Our target was an MmcQ/YjbR family DNA-binding protein from Sphingomonas. Its site was a patch of helices and loops where acidic side chains lay beside hydrophobic ones.

The target's sequence: MTDVSPVLARVRAVALLLPDVEERTQDGHSFVVGDAAFVRVRDGENGAAVVQVLDDVHHWADVAIGADTDWTLVEDRIAHSWELAAPRDLLEAGGR

The starting minibinder, 72 residues long: SMPDRILDAGIAYLDAILAEPIISEEKYVEARRTIIQVLKAAPAHGPLNQDKVKEIMQKLYQVRERAEAAAQ

Co-folded model of the target and the binder:
């Protein structure tokens, strides 16, 4: 179980704005679109949160979080990761 | 309602981008960042219309597809 932290709260606030997003807590703290995870929040070695998102090659990448974090960039990475993970039916108007 | 107006402004912004003959990758990144700010601003004014949020994200995806095609 991951405690609610300022980082998790900020990630949740952005992630849940996106369509069809659900929060999962079974293996850490993650957000999924459909059944695909696109952002994870983990505890780091010294208690600092680590945010992980998908990159353009669909690999998990760490986003550095610290006192001077540019949250506009983090939120942008979260939205981009959502687009990479979202099912095509959700992304395409009118569906198939 | 005011949330609907904010979301409609986001839709109009994306429609203007989609009307351009060529969309750059830089424009797509700019649009993505702008849309996040739109989505963050709207809840302060009431519940969000989820169909409009979905429409926004679908149009943003179209911008992405256009930008990727232009980069080919």
């Amino acid at each position: 179980m991951t405690d609610v932290s300022p980082v998790l709260a900020r990630v949740r606030a952005v992630a849940l704005l996106l369509p069809d997003v659900e929060e999962r807590t079974q293996d850490g703290h993650s957000f999924v679109v459909g059944d695909a995870a696109f952002v994870r929040v983990r505890d780091g070695e010294n208690g600092a949160a680590v945010v992980q998102v998908l990159d353009d090659v669909h690999h998990w990448a760490d986003v550095a979080i610290g006192a001077d974090t540019d949250w506009t960039l983090v939120e942008d990475r979260i939205a981009h990761s959502w687009e990479l993970a979202a099912p095509r039916d959700l992304l395409e108007a009118g569906g198939r | 309602s005011m949330p609907d107006r904010i979301l409609d402004a986001g839709i109009a912004y994306l429609d203007a981008i989609l009307a351009e003959p060529i969309i750059s990758e830089e424009k797509y990144v700019e649009a993505r960042r702008t849309i996040i700010q739109v989505l963050k601003a709207a809840p302060a004014h009431g519940p969000l219309n989820q169909d409009k949020v979905k429409e926004i994200m679908q149009k943003l995806y179209q911008v992405r597809e256009r930008a990727e095609a232009a980069a080919q």

The binder's second helix faced the target's E75, D76 and H80, while its third covered the target's P19, W82, L90 and L91. Every structure and binding effect I'll describe came from a computer prediction, with nothing measured at the bench.

## Mutant 1

Let's begin with R32->L, L48->V and M57->V. The binder's R32 formed a salt bridge with target D76 and a hydrogen bond to target H80. L48 grazed target L17, and M57 nestled against the target's L18, P19 and W82.

Predicted affinity decreased sharply, and the starting design remained the running best. No reliable pose emerged. Losing the charge pair or methionine's reach could have been responsible.

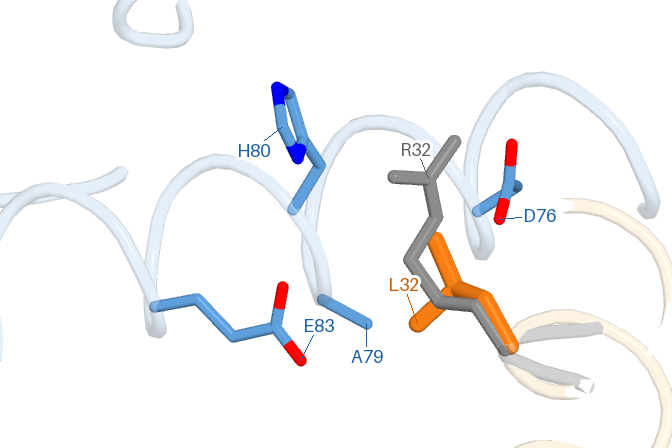
R32->L overlaid on the earlier pose near target D76 and H80, with the old side chain gray, the new one orange and target residues blue. Each close-up shows one of several predicted models, with close polar atoms joined by dashes; the discussion ignores those that don't recur across predictions.

## Mutant 2

Next came R33->F and R64->L. R33 paired with target D76, while R64 only brushed target E83 and L84.

Predicted affinity held steady, and neither swap was kept. F33 rested on target T72, L64 stayed peripheral, and the binder's Y61 gained a backbone hydrogen bond with target E83. The lost salt bridge seemed dispensable, or else compensated.

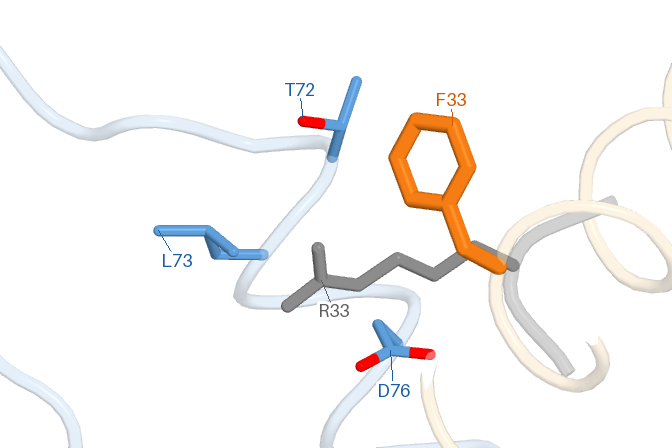
R33->F beside target T72, L73 and D76.

## Mutant 3

Q37->E changed a second-helix glutamine that scarcely reached target E75.

This mutant was predicted to bind about as tightly and was set aside. E37 put its negative charge near that same glutamate, where water perhaps screened the repulsion.

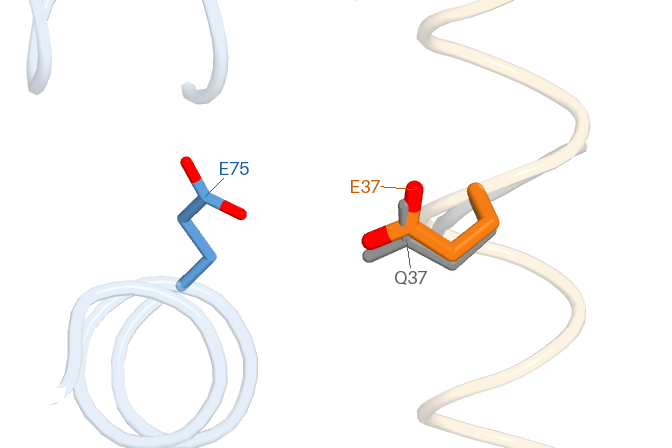
Q37->E beside target E75.

## Mutant 4

Now consider R32->V, R33->T and L39->R, all in the second helix. Both arginines paired with target D76, and L39 lay against target L17.

The mutant was predicted to bind far more weakly and was dropped. It had no trustworthy pose, but removing those salt bridges while putting a charge against leucine plausibly spoiled both polar and hydrophobic contacts.

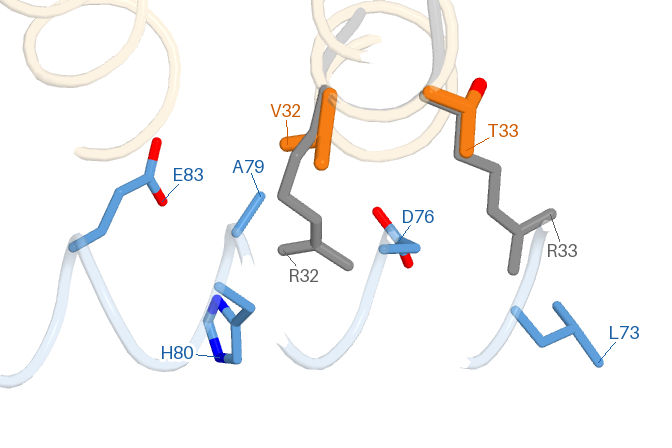
R32->V and R33->T overlaid on the earlier pose near target D76 and H80.

## Mutant 5

In the third helix came V53->F, Y61->I and R64->K. V53 touched target P19, Y61 leaned on target L91, and R64 skimmed target E83 and L84.

A large decrease in predicted affinity ruled this combination out. With no dependable pose, I can only suggest that phenylalanine crowded the proline, or that isoleucine poorly replaced tyrosine's broad ring.

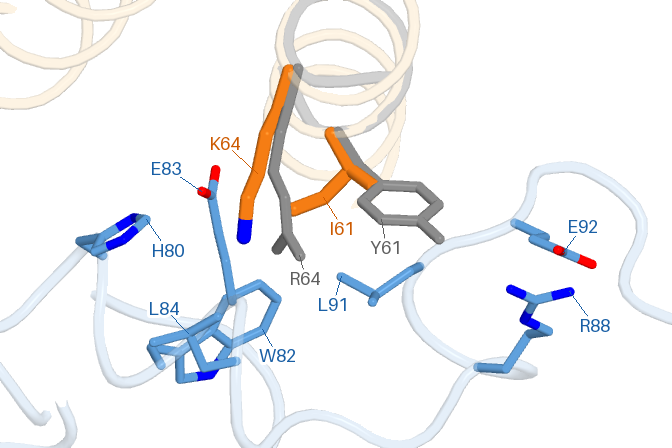
Y61->I and R64->K overlaid on the earlier pose near target E83, L84 and L91.

## Mutant 6

Here P43->S accompanied Q58->R. P43 grazed target L17, while Q58 lay against target L91 and E92 and hydrogen-bonded to the target backbone at L90 and E92.

Predicted affinity increased, making this the running best. S43 remained marginal, and R58 kept the packing without those hydrogen bonds. The binder's K54 gained contact with target P19 and a salt bridge to target D20, so the benefit may have been indirect. Neither swap could claim it alone.

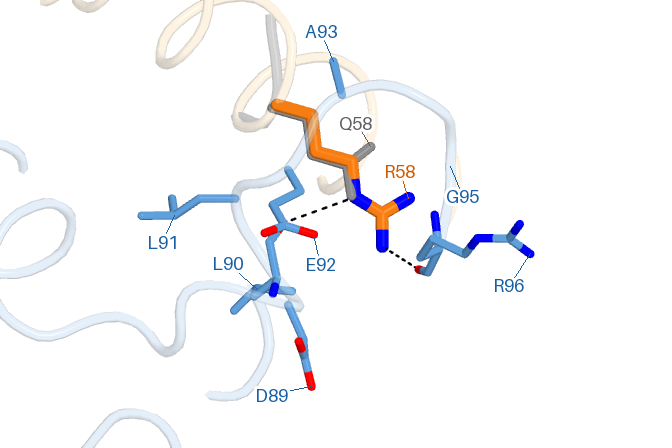
Q58->R beside target L90, L91 and E92.

## Mutant 7

Then came I36->W, L39->V and Y61->F. I36 sat against the target's E75, D76 and A79, L39 against its L17, and Y61 against its L91.

Predicted affinity decreased steeply, and the swaps were discarded. Yet W36 reached the target's V14, L17 and L18 and hydrogen-bonded to its E75. V39 kept its partner, and F61 added target R88. These contacts didn't explain the loss, though tryptophan may have been too bulky.

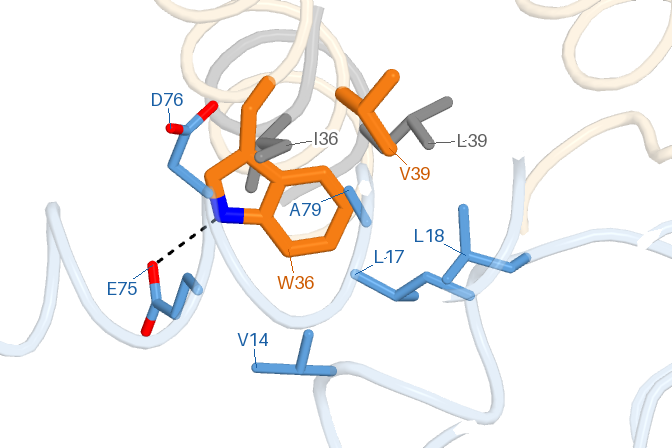
I36->W and L39->V among target V14, L17, L18, E75 and A79.

## Mutant 8

V29->E altered a second-helix residue with no lasting target contact.

Predicted affinity was essentially unchanged, so valine stayed. E29 made no steady contact either. The binder's R33 lost its salt bridge to target D76, again suggesting that this pairing mattered little.

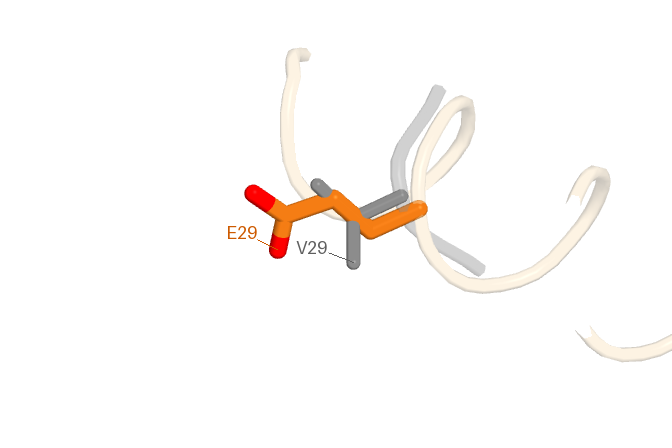
V29->E, with no target residue close enough to show.

## Mutant 9

What about R64->K by itself? This third-helix arginine only skirted target E83 and L84.

The mutant was predicted to bind more tightly and became the running best. K64 formed a salt bridge with target E83, and the binder's Y61 also settled against that glutamate, although R32 lost its hydrogen bond to target H80. The shorter lysine probably placed its charge better. Notice that the same swap had been buried in mutant 5's losing combination.

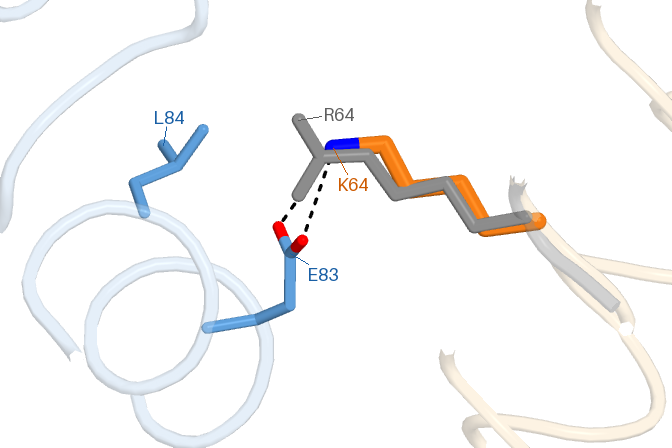
R64->K beside target E83 and L84.

## Mutant 10

I36->F arrived with K64->R. I36 contacted target E75, D76 and A79, and K64 paired with target E83.

This pair was predicted to bind much more weakly and was rejected. F36 touched target V14, L17 and E75, while the binder's L39 and K40 lost their hold on that leucine. R64 made no salt bridge. The ring may have displaced its neighbours, compounding the reversal of a helpful swap.

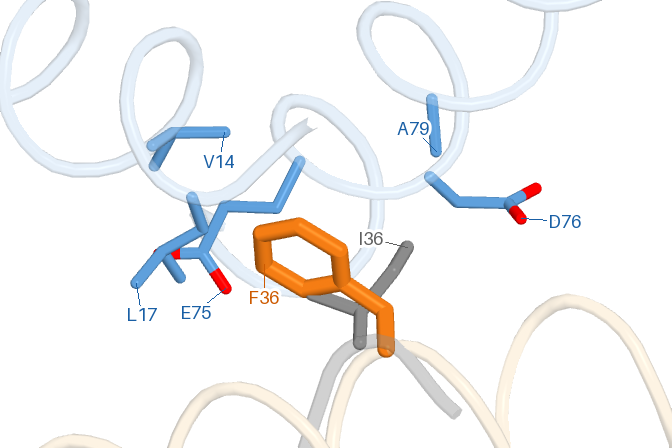
I36->F among target V14, L17, E75, D76 and A79.

## Mutant 11

A12->R took us to the first helix, where alanine had no stable contact with the target.

Predicted affinity hardly moved, and the swap was left behind. Arginine found no partner either, presumably being too far away.

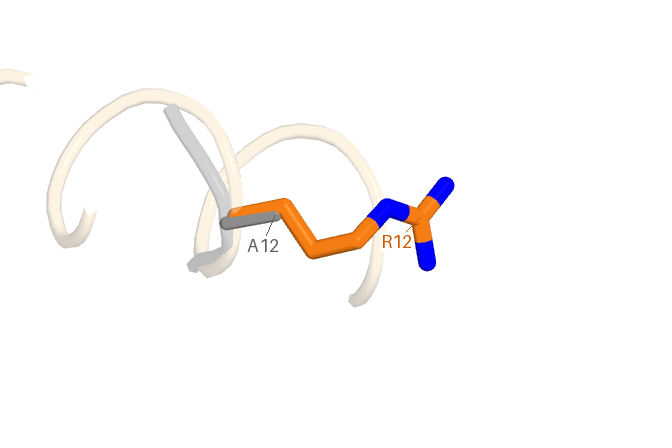
A12->R, with no target residue near enough to draw.

## Mutant 12

The swaps here were L39->E and K64->Y. L39 rested on target L17, and K64 bridged to target E83.

Predicted affinity decreased greatly, so the running best stood. The pose shifted, with E39 only grazing target L17 and L18, and Y64 lying against target H80 and L84. A carboxylate likely suited the leucines poorly, and tyrosine couldn't supply lysine's charge.

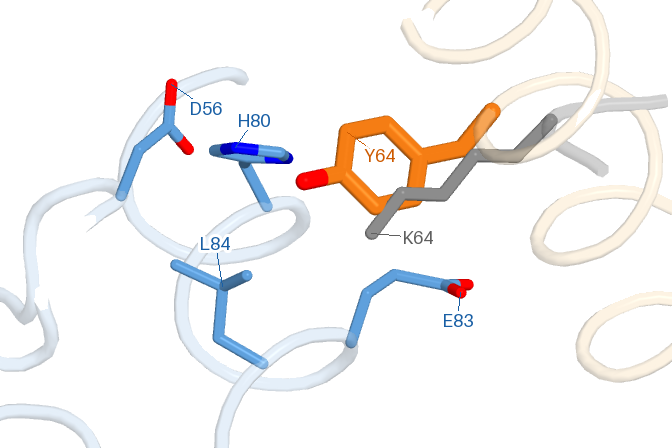
K64->Y near target H80, E83 and L84.

## Mutant 13

Now take E25->M, Q37->E and E65->L. E25 had no persistent contact, Q37 brushed target E75, and E65 sat near the similarly charged target E92.

An increase in predicted affinity made this the running best. Neither M25 nor L65 steadily touched the target, and E37 lay near target E75. Since Q37->E alone had been neutral, relief of repulsion at position 65 seemed a likely cause, though no mutant separated it from the swap at 25.

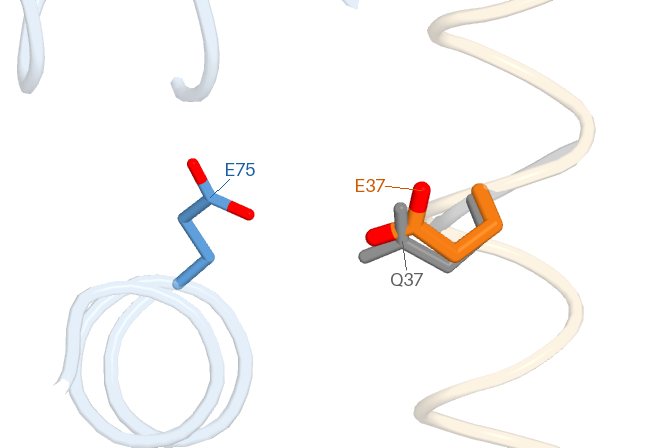
Q37->E near target E75.

## Mutant 14

I36->M replaced the isoleucine lying against target E75, D76 and A79.

Predicted affinity stayed level, and isoleucine was retained. M36 touched target L18 and A79. A flexible chain apparently fitted where rings may not have, although those rings had always come with other swaps.

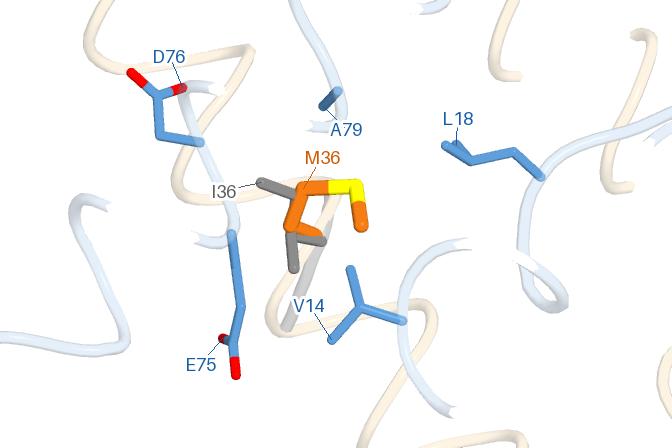
I36->M among target L18, E75, D76 and A79.

## Mutant 15

R32->K was combined with R58->M. R32 paired with target D76 and leaned on target H80. R58 touched target L91 and by now hydrogen-bonded to the backbone of target L90.

The result was predicted to bind far more weakly and wasn't kept. K32 scarcely reached its partners, M58 kept only the packing, and the binder's R33 turned toward target T72 and E75. Positive charge alone may have been insufficient at 32 without arginine's reach and flat tip.

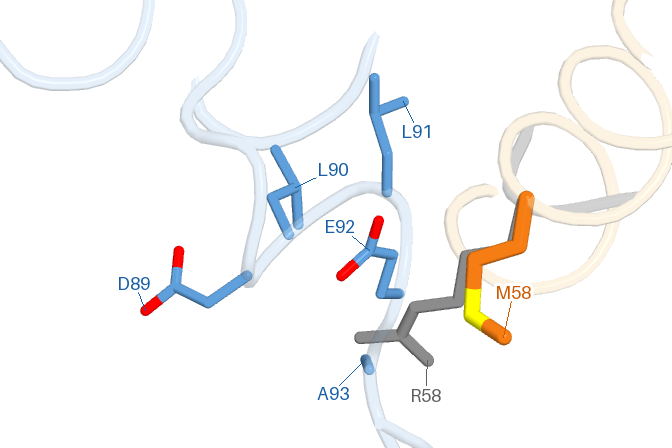
R58->M beside target L90, L91 and E92.

## Mutant 16

This mutant carried R32->E, K54->S and R58->P. R32 engaged target D76 and H80, K54 touched target P19 and L90 and bridged to target D20, and R58 held target L90 and L91.

Predicted affinity decreased dramatically, and all three were dropped. No credible pose was found. An acid facing an acid, a lost salt bridge and a proline within a helix could each have contributed.

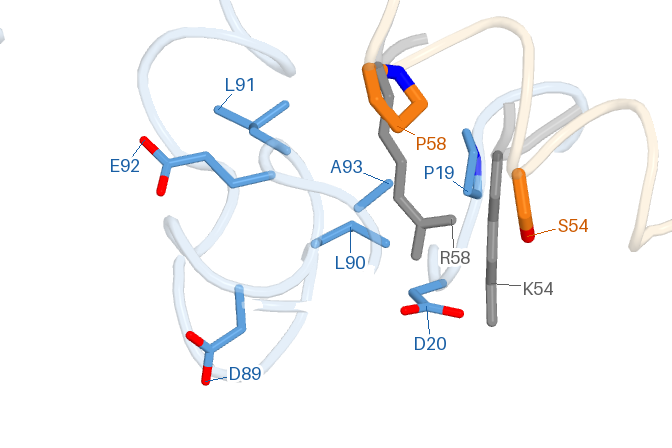
R58->P and K54->S overlaid on the earlier pose near target P19, D20, L90 and L91.

## Mutant 17

R58->Q restored the original residue where arginine contacted target L91 and the backbone of target L90.

Predicted affinity was much the same, so arginine stayed. Glutamine made the same packing contact and hydrogen bond, suggesting that charge here was unnecessary and that mutant 6 may have owed something to S43.

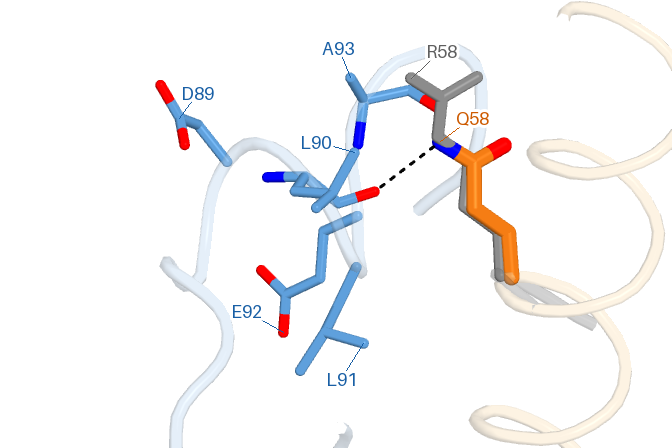
R58->Q beside target L90 and L91.

## Mutant 18

V53->L came with K64->M. V53 sat on target P19, while K64 now only skimmed target H80, E83 and L84.

The mutant was predicted to bind much more weakly and was discarded. L53 still touched the proline, M64 stayed marginal, and the binder's K40 lost contact with target L17. Such small changes didn't readily explain the drop, though extra bulk or lost charge might have mattered.

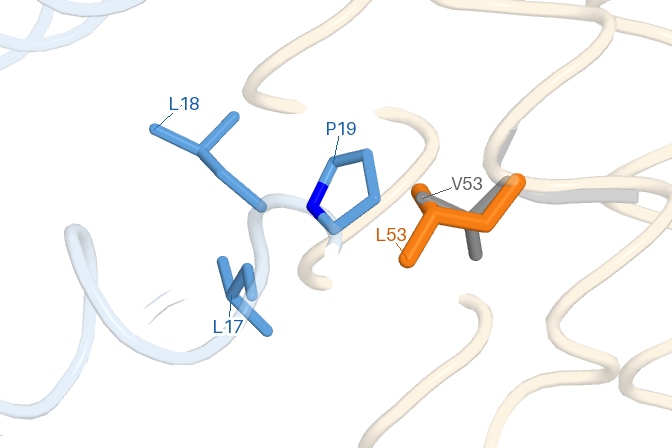
V53->L beside target L17, L18 and P19.

## What this target wants

The overall best was mutant 13, predicted to bind far more tightly than the start. It carried E25->M, Q37->E, P43->S, Q58->R, R64->K and E65->L.

Its sequence: SMPDRILDAGIAYLDAILAEPIISMEKYVEARRTIIEVLKAASAHGPLNQDKVKEIMRKLYQVKLRAEAAAQ

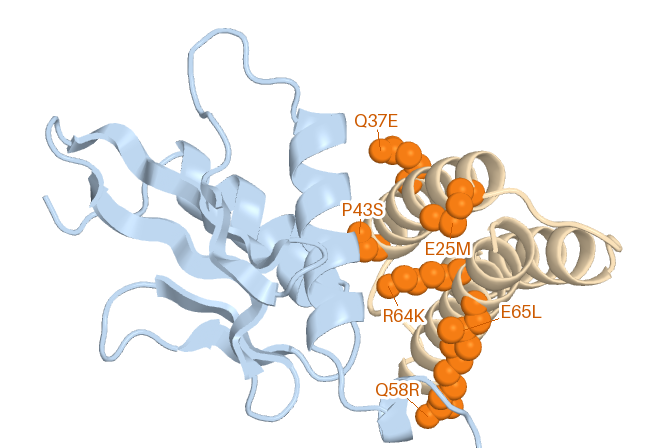
The final complex, with the target pale blue, the binder pale orange and side chains that differ from the start as orange spheres.

So what did the predictions favor? On the binder's second helix, they favored positive side chains facing acids, with R32 at target D76 and K40 at target E75, while R33 was more negotiable. Alongside these they favored aliphatic residues: isoleucine or methionine at 36, and leucine at 39 against target L17.

On the third helix, the best design kept V53, M57 and Y61 over the target's hydrophobic L18, P19, W82 and L91, with K54 reaching target D20. Position 58 accepted arginine or glutamine, both able to hydrogen-bond to the target backbone. Lysine was preferred at 64, although its salt bridge didn't persist, and removing the acid at 65 probably helped.

The predictions disfavored mutants that replaced R32, put a ring at 36, a charge at 39 or proline at 58, or enlarged V53. Each of those warnings came from combined swaps, so take them as likely hazards whose separate costs remain unknown.